Substitutions in a nanobody designed against a Bordetella PIG-L family deacetylase

The target was a PIG-L family deacetylase from Bordetella, with the sequence: MRPIDDPGTIAAISPHLDDAVAGCGALLAGAPGSTVITVFAGVPDATAPLTDWDRRCGFGDGVAAMKWRLAEDDKALHLLKAHPVRLPFLDDQYMRAMALATAKPDKVAHALDAALEKAGARTVLFPLGLFHSDHTLVSDAVLGLFTTRPQRRWVAYEDALYRTKPGLLHARLVQFYTRGVSLTPVAFANTNGHRKATAMSAYGSQMPELGITRNEGDTTAPERYWLLSEAIKQAPESREPPVGAGDAGDAGGQPAPRQPGTAARRP

The starting nanobody, numbered sequentially along its chain, was: QVQLQESGGGLVQAGGSLRLSCAASGSIEDILYMGWYRQAPGKQREFVAISFYGLTNTAGSVKGRFTISRDNAKNTVYLQMNSLEPEDTAVYYCNVSDTGGNYWGQGTQVTVSA

Backbone model:
């Protein structure tokens, strides 16, 4: 295990409001002054149709839902002493409800690059990109930046909740390797799980629909991180199926079904 | 550590009004959520209304009839129920979440007669 002793200035990339706290909240609690950049933090137009996820969470429209979730995130990040930065991209649930094409990875990458520069980020935490299409989109956008910004330390965090699904981690690690990116497990010295749990309590609007119970479940399990580097030697073309190929068959060659905000689609 | 005192339930005729109260006391940390849920006989507990600081949200089935309000100085949440219908008959539960935990009241019966 190669612990990171001095991460410098940390920026954590969150696909949705809550994702970075769920995935790296213990680390963020141990690094006050970190920045959390949320990609899909845009408030939909008032004419956007009510989505199934927002209705299930008890909201009458997406404007109300997003304003509520932004306030929850403000409180959670305040409890971690972290700084929120919000990008204007819309959650895929709203894009689908309005029959709009998903955000392009290049546009997301450009916005992230600007936000990371403004934060002065030395260590960048980003989602590994498990399961949910919004998480994968953000993760893939970061891979574009990784190749052009080698001075930053790029660390993937395993996406909370999704990392418990069999085979997803292995399949995703293989995808990084086939793109010439090596992933090495790493740990951080200073973490605080109690303060993470406290911050997670602010996200009450989505916790029941996500199946999250305070003080138990995946968000209380150890956070897992992967350091990015260029692969030194090309591996042979993958001739062996990834472990968990049966799960890949459920996807049917498609990304995981899109889910509102949190991808708390059915376990 | 946290005690919830619910009051204001009872029997009321259809079209009438009731006001529920729930006061939180004890070892209270920073309160995040205060809200109301209800459970009719043979049905699952369902969301009624919730308050998060200055924001409120109310279930569609009671929107326009029920209003949640909160007094942060007294750690008290209220549910004003107007235009009550027999289908509103249920045990109403107060729910309070603070930074330290999630707490439920014992429930108060609301009965709406035709």
């Amino acid at each position: 295990m190669r612990p990171i002793d001095d991460p410098g200035t940390i920026a954590a990339i969150s696909p949705h409001l809550d994702d970075a706290v769920a995935g790296c909240g213990a680390l963020l609690a141990g690094a006050p002054g970190s920045t959390v950049i949320t990609v899909f933090a845009g408030v939909p137009d008032a004419t956007a149709p009510l989505t199934d996820w927002d209705r299930r969470c008890g909201f009458g429209d997406g404007v109300a839902a997003m304003k509520w979730r932004l306030a929850e995130d403000d409180k959670a990040l305040h409890l971690l002493k972290a700084h929120p930065v919000r990008l204007p991209f819309l959650d895929d649930q709203y894009m689908r409800a309005m029959a709009l094409a998903t955000a392009k990875p290049d546009k997301v990458a450009h916005a992230l690059d600007a936000a990371l520069e403004k934060a002065g980020a030395r260590t960048v935490l980003f989602p590994l990109g498990l399961f949910h299409s919004d998480h994968t989109l953000v993760s893939d956008a970061v891979l574009g930046l990784f190749t052009t910004r080698p001075q930053r330390r790029w660390v993937a965090y395993e996406d909370a909740l999704y990392r418990t699904k069999p085979g997803l981690l292995h399949a995703r690690l293989v995808q990084f390797y086939t793109r010439g990116v090596s992933l090495t497990p790493v740990a951080f010295a200073n973490t605080n799980g109690h303060r993470k749990a406290t911050a997670m309590s602010a996200y009450g609007s989505q916790m029941p629909e996500l199946g999250i119970t305070r003080n138990e479940g995946d968000t209380t399990a150890p956070e897992r991180y992967w350091l990015l580097s260029e692969a030194i030697k090309q591996a042979p073309e993958s001739r062996e199926p990834p472990v968990g190929a049966g799960d890949a068959g459920d996807a049917g060659g498609q990304p995981a079904p899109r889910q509102p905000g949190t991808a708390a689609r059915r376990p | 550590q946290v005690q919830l005192q619910e009051s204001g339930g009872g029997l009321v005729q259809a079209g009438g009004s009731l006001r529920l109260s729930c006061a939180a006391s004890g070892s209270i940390e920073d309160i995040l959520y205060m809200g109301w849920y209800r459970q009719a006989p043979g049905k699952q507990r369902e969301f009624v209304a919730i308050s998060f600081y200055g924001l409120t949200n109310t279930a569609g089935s009671v929107k326009g009839r029920f209003t949640i309000s909160r007094d942060n100085a007294k750690n008290t949440v209220y549910l004003q129920m107007n235009s009550l219908e027999p289908e509103d008959t249920a045990v109403y539960y107060c729910n309070v979440s603070d930074t330290g935990g999630n707490y439920w009241g014992q429930g108060t019966q609301v009965t709406v007669s035709a």

All structures and outcomes described here were computed predictions, and binding was never measured.

The first mutant combined Leu55Lys and Thr99Leu, and its predicted binding was much weaker than that of the starting design. Binder Leu55, in CDR2, had rested against target Trp68, while Thr99, in CDR3, had contacted target Thr198 and hydrogen-bonded through its backbone to Arg214. The mutant could not be placed reliably on the target. A charge beside the tryptophan or a bulkier group beside Thr198 may have been responsible.

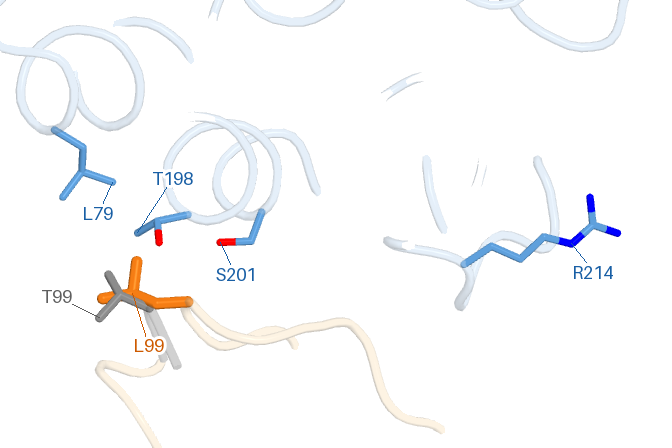
Thr99Leu is shown with the old side chain in gray, the new one in orange and target Leu79, Thr198, Ser201 and Arg214 in blue. These views use one predicted model apiece and draw its polar contacts as dashes; the text counts only contacts that most of the models share.

When Leu32Val and Thr99Asn were introduced into the starting design, binding was predicted to weaken greatly. Binder Leu32, in CDR1, had lain against target Lys75 and Ser201. Valine has a shorter reach, and asparagine lacks the methyl group that threonine could offer target Thr198. Both may have loosened the fit, although the modelled complex was too uncertain to show this.

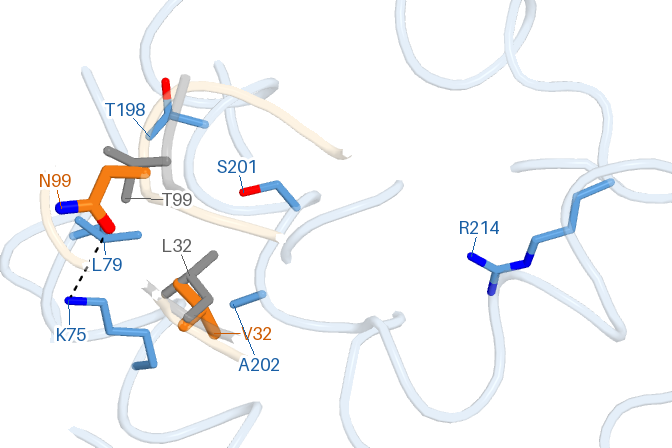
Thr99Asn and Leu32Val are shown with target Lys75, Thr198, Ser201 and Arg214.

Tyr33Leu with Tyr53Val was predicted to impair binding severely. In the starting design, binder Tyr33 had contacted target Trp68, Glu72 and Gly204, with hydrogen bonds to Glu72 and the backbone of Ala202 and Gly204. Binder Tyr53 had leaned on target Lys75 and hydrogen-bonded to it. Neither aliphatic replacement could supply side-chain hydrogen bonds, and no dependable binding mode emerged.

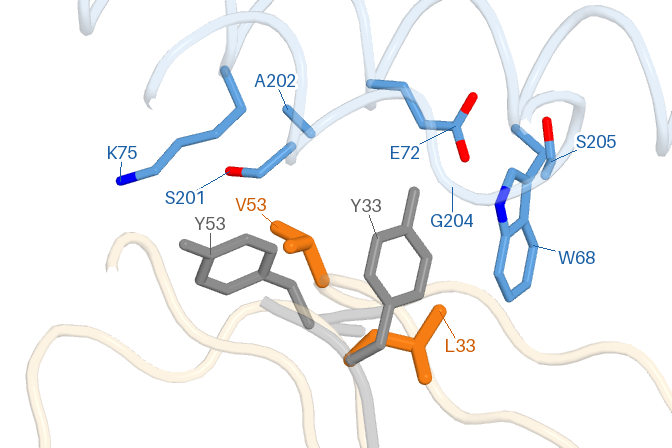
Tyr33Leu and Tyr53Val are overlaid on the earlier pose, with target Trp68, Glu72, Lys75, Ala202 and Gly204.

As a result of Asp30Ser and Leu55Ile, predicted affinity fell far below that of the starting design. Binder Asp30 had formed a salt bridge with target Lys75, which neutral serine cannot do. Isoleucine kept position 55 hydrophobic but changed the shape offered to target Trp68. The mutant's placement was uncertain, and the two effects could not be separated.

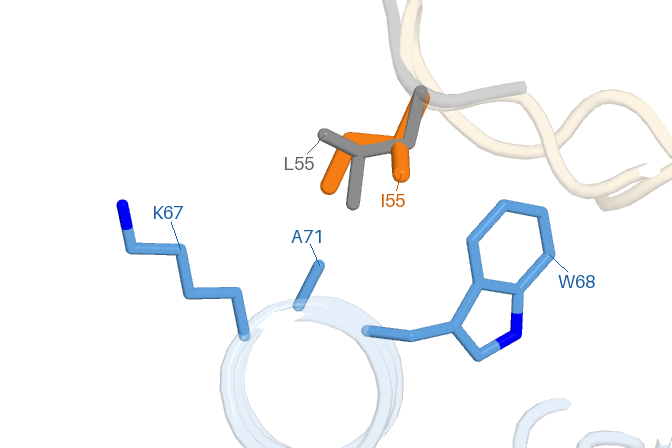
Leu55Ile is shown with target Lys67, Trp68 and Ala71.

Relative to the starting design, Tyr53Pro, Asp98Glu and Gly100Ile made the modelled interaction much weaker. Binder Asp98 had only grazed target Ser201 and Arg214, and binder Gly100 had only grazed Arg214. Proline removed the side chain that had engaged target Lys75, and both its arrival and the loss of glycine may have constrained the loops. No trustworthy complex was available to check this.

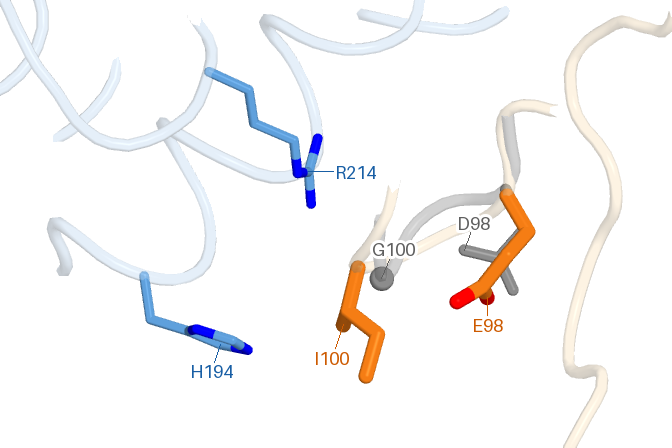
Asp98Glu and Gly100Ile are overlaid on the earlier pose, with target His194 and Arg214.

For Leu32Glu with Ser51Lys, the prediction was greatly weakened binding relative to the starting design. Glutamate put a charge where binder Leu32 had made nonpolar contact with target Lys75 and Ser201. Lysine replaced a small serine that had just brushed target Trp68. Partial burial of either charge could have been costly, but the new contacts were unresolved.

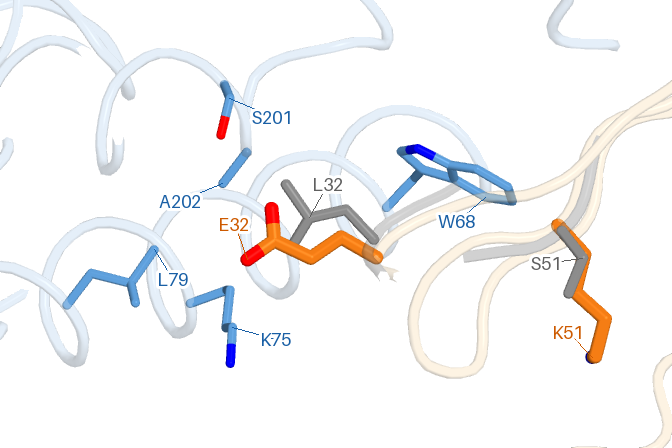
Leu32Glu and Ser51Lys are overlaid on the earlier pose, with target Trp68, Lys75 and Ser201.

When Asp30Tyr, Leu32Trp and Ser51Tyr were introduced into the starting design, computed binding weakened sharply. These substitutions removed the acid paired with target Lys75, enlarged the side chain lying against target Ser201 and added a ring near target Trp68. Lost charge pairing and crowding were both plausible causes, but the mutant adopted no well-defined position.

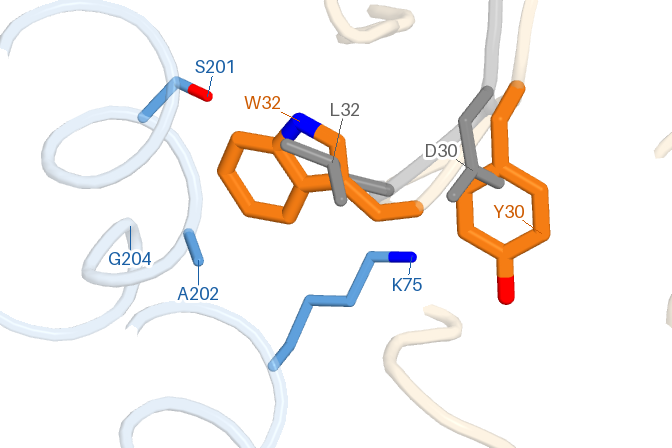
Leu32Trp and Asp30Tyr are overlaid on the earlier pose, with target Lys75, Ser201, Ala202 and Gly204.

Leu32Phe, Tyr33Trp and Asp98His together were predicted to impair binding greatly. Neighbouring CDR1 residues both grew, and position 33 lost the hydroxyl suited to hydrogen bonding with target Glu72 and the backbone of Ala202 and Gly204. Histidine also removed a negative charge near target Arg214. The enlarged loop may have fitted poorly, although no reliable arrangement was obtained.

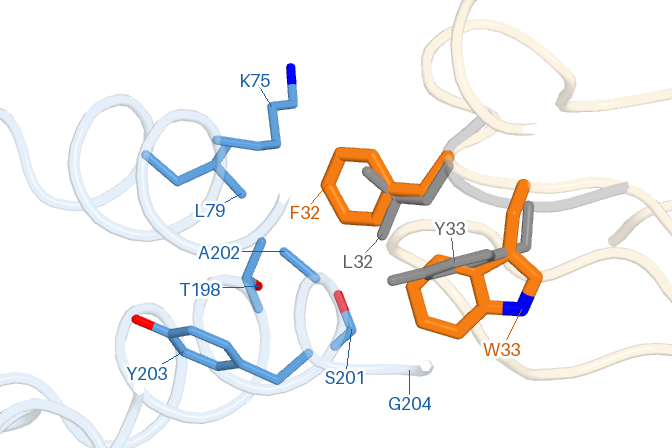
Tyr33Trp and Leu32Phe are overlaid on the earlier pose, with target Lys75, Ser201, Ala202 and Gly204.

As a result of Leu32Thr, Phe52Tyr and Thr99Tyr, expected affinity decreased steeply from that of the starting design. Binder Phe52 had sat against target Trp68, Ala71 and Glu72, where an added hydroxyl might have been hard to accommodate. Position 32 also became smaller and more polar, and position 99, beside target Thr198, much larger. The uncertain complex did not reveal which change mattered.

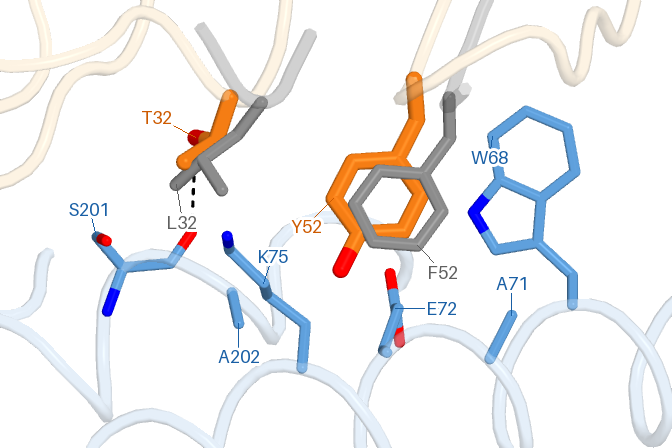
Phe52Tyr and Leu32Thr are shown with target Trp68, Ala71, Glu72, Lys75 and Ser201.

Relative to the starting design, still the best design so far, Tyr33Pro and Tyr53Gly made the predicted interaction far weaker. Both rings were lost, one from beside target Trp68 and Glu72 and the other from beside target Lys75, and the binder could not be docked with confidence. Proline restricts a backbone and glycine loosens it, so the loops may also have changed shape.

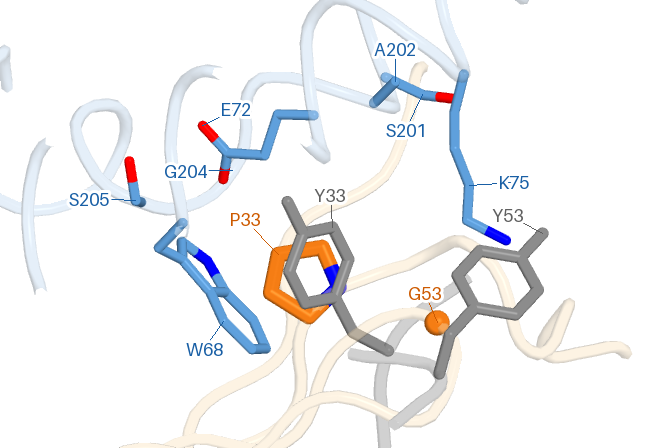
Tyr33Pro and Tyr53Gly are shown with target Trp68, Glu72, Lys75 and Gly204.

For Ser97Arg with Gly100Asp, the prediction was greatly improved binding, and this mutant became the best design so far. Binder Ser97 had made no persistent contact, whereas Arg97 just reached target Gly204. Asp100, like the glycine before it, only skimmed target Arg214. An acid near that arginine may have added electrostatic attraction, but such marginal contacts did not explain the size of the gain.

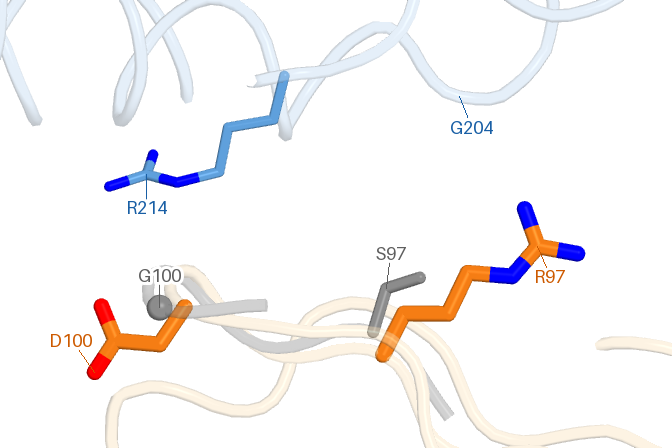
Ser97Arg and Gly100Asp are shown with target Gly204 and Arg214.

When Tyr33Thr and Tyr53Asp were added to that design, predicted binding improved, and both were carried forward. Thr33 gave up the tyrosine's packing and hydrogen bonds, and Asp53 exchanged a hold on target Lys75 for a faint contact with Ala71. Elsewhere, binder Leu32 gained packing against target Ala202, and binder Arg97 formed a hydrogen bond to the backbone of target Ser201. The smaller polar residues may have let their neighbours settle closer. Despite their extensive contacts, neither tyrosine was essential in this background.

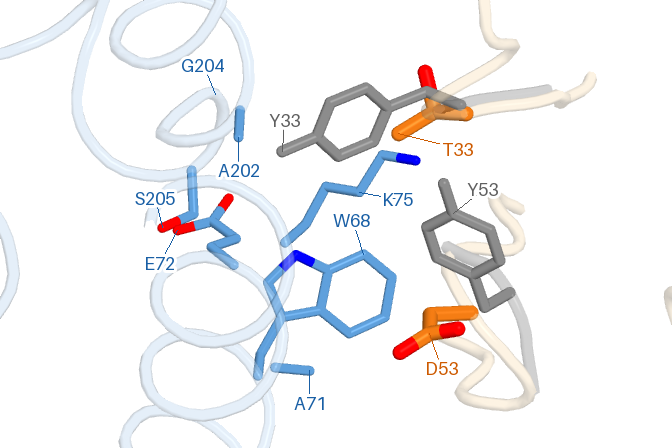
Tyr33Thr and Tyr53Asp are shown with target Trp68, Ala71, Glu72, Lys75 and Ala202.

Asp53Glu with Arg97Asn was predicted to impair binding severely, and the pair was discarded. The longer Glu53 lay against target Lys75 and formed a salt bridge with it, while Asn97 contacted target Ser201 and kept the hydrogen bond to its backbone. The binder shifted, bringing its Tyr37 onto target Pro208, its Phe47 onto target Gly58 and its Asp98 backbone into a hydrogen bond with target Ser201. Binder Asp30 lost its salt bridge to Lys75. These changes were mostly gains in contact and did not account for the outcome.

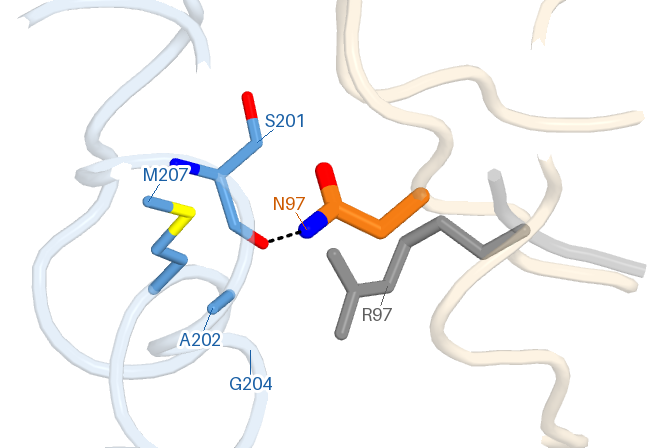
Arg97Asn is shown with target Ser201, Ala202, Gly204 and Met207.

As a result of Asp53Tyr, Asn57Phe and Arg97Lys, computed affinity dropped far below that of the best design so far. Binder Asn57 had touched target Trp68 and hydrogen-bonded to the backbone of Gly58, a bond that a phenylalanine side chain cannot make. Lysine preserved the charge at position 97 but perhaps not the geometry for bonding to target Ser201. Without a credible placement of the mutant, these explanations remained tentative.

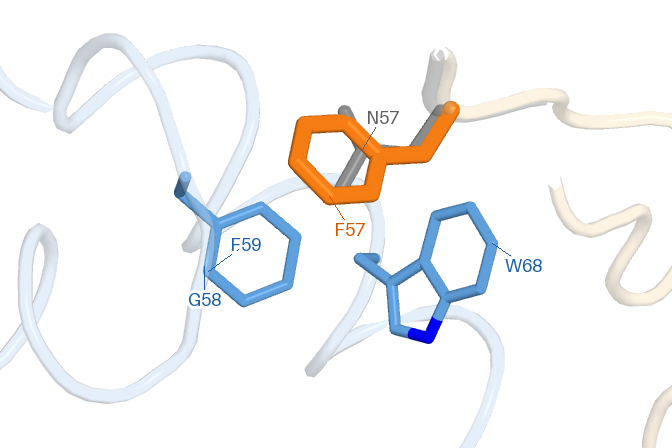
Asn57Phe is overlaid on the earlier pose, with target Gly58, Phe59 and Trp68.

Relative to the best design so far, Ser51Asp and Asp100Ala made the modelled interaction much weaker, and neither was kept. By this stage binder Asp100 had formed a salt bridge with target Arg214, which alanine reduced to a glancing contact. Asp51 lost the serine's light touch on target Trp68. The broken charge pair was the more evident explanation, although it was not tested alone.

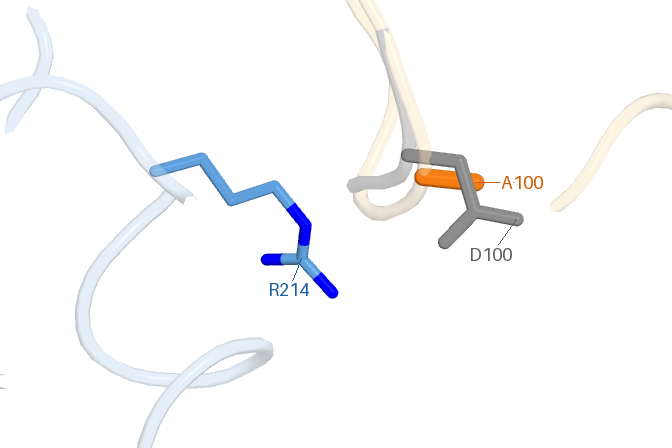
Asp100Ala is shown with target Arg214.

For Ser51Phe, Phe52Leu and Gly54Asp, the prediction was improved binding over the best design so far, and all three were retained. Leu52 kept the packing against target Trp68 and Ala71 but contacted Lys75 in place of Glu72. Phe51 only brushed target Trp68, as serine had, and position 54 still made no lasting contact. Binder Asp53 took over the salt bridge to target Lys75 from Asp30. In addition, binder Phe47 met target Gly58, and the backbone of binder Thr99 hydrogen-bonded to target Ser201, against which Leu32 no longer packed. The benefit may therefore have come from adjustments across the interface, and no single substitution could be credited.

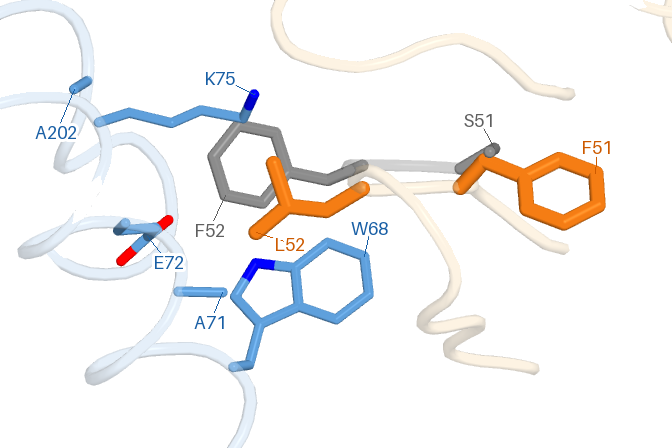
Phe52Leu and Ser51Phe are shown with target Trp68, Ala71, Glu72 and Lys75.

When Leu32Tyr and Leu52Phe were introduced into that design, binding was predicted to weaken greatly, and the mutant was set aside. Binder Leu32 had rested on target Ala202, and binder Leu52 on target Trp68, Ala71 and Lys75. The new rings could not be located reliably. Because phenylalanine had been tolerated at position 52 earlier, Tyr32 was the likelier cause, although the altered CDR2 may no longer have had room for Phe52.

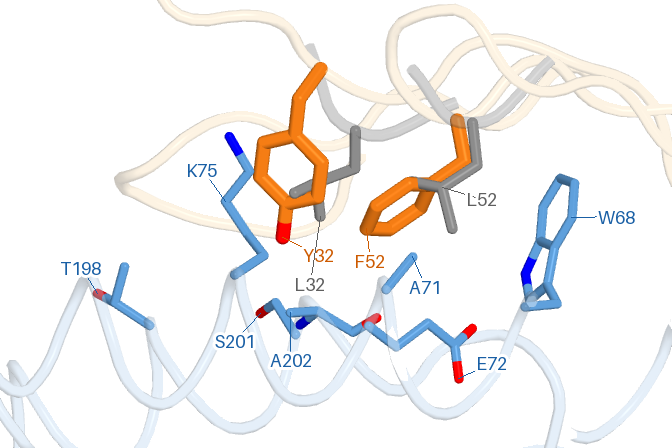
Leu52Phe and Leu32Tyr are shown with target Trp68, Ala71, Lys75 and Ala202.

The best design overall carried Tyr33Thr, Ser51Phe, Phe52Leu, Tyr53Asp, Gly54Asp, Ser97Arg and Gly100Asp. It had a confidently modelled interface and was predicted to bind far better than the starting design. Its sequence was: QVQLQESGGGLVQAGGSLRLSCAASGSIEDILTMGWYRQAPGKQREFVAIFLDDLTNTAGSVKGRFTISRDNAKNTVYLQMNSLEPEDTAVYYCNVRDTDGNYWGQGTQVTVSA

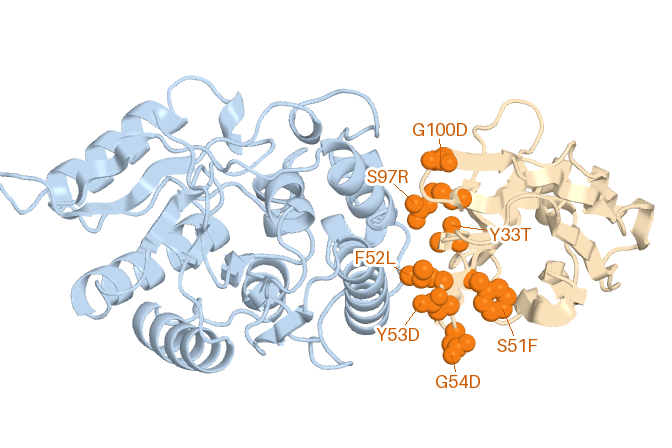
The final complex is shown with the target in pale blue, the binder in pale orange and the side chains that differ from the start as orange spheres.

Overall, the predictions favored aliphatic packing against the target helix bearing Trp68, Ala71 and Lys75, with binder Ile50, Leu52 and Leu55 gathered on the tryptophan. Beside this patch, binder Asn57 supplied a polar amide for the backbone of target Gly58 and contacted Phe59 and Trp68, while framework Phe47 lay against Gly58. On the target stretch from Thr198 to Ala202, the preferred binder residues were leucine at 32 for packing, arginine at 97 for hydrogen bonding to the target backbone, and threonine at 99, whose own backbone bonded to target Ser201 and Arg214. Aspartates at binder positions 53 and 100 complemented target Lys75 and Arg214, respectively, and a small threonine sufficed at 33.

The predictions disfavored mutants that replaced binder Leu32, Leu55, Asn57 or Thr99, removed Arg97 or Asp100 once present, put a charge at 51, or placed proline at 33 or 53. Every mutant carried more than one substitution, so these preferences were inferred from combinations and were less certain for any single position.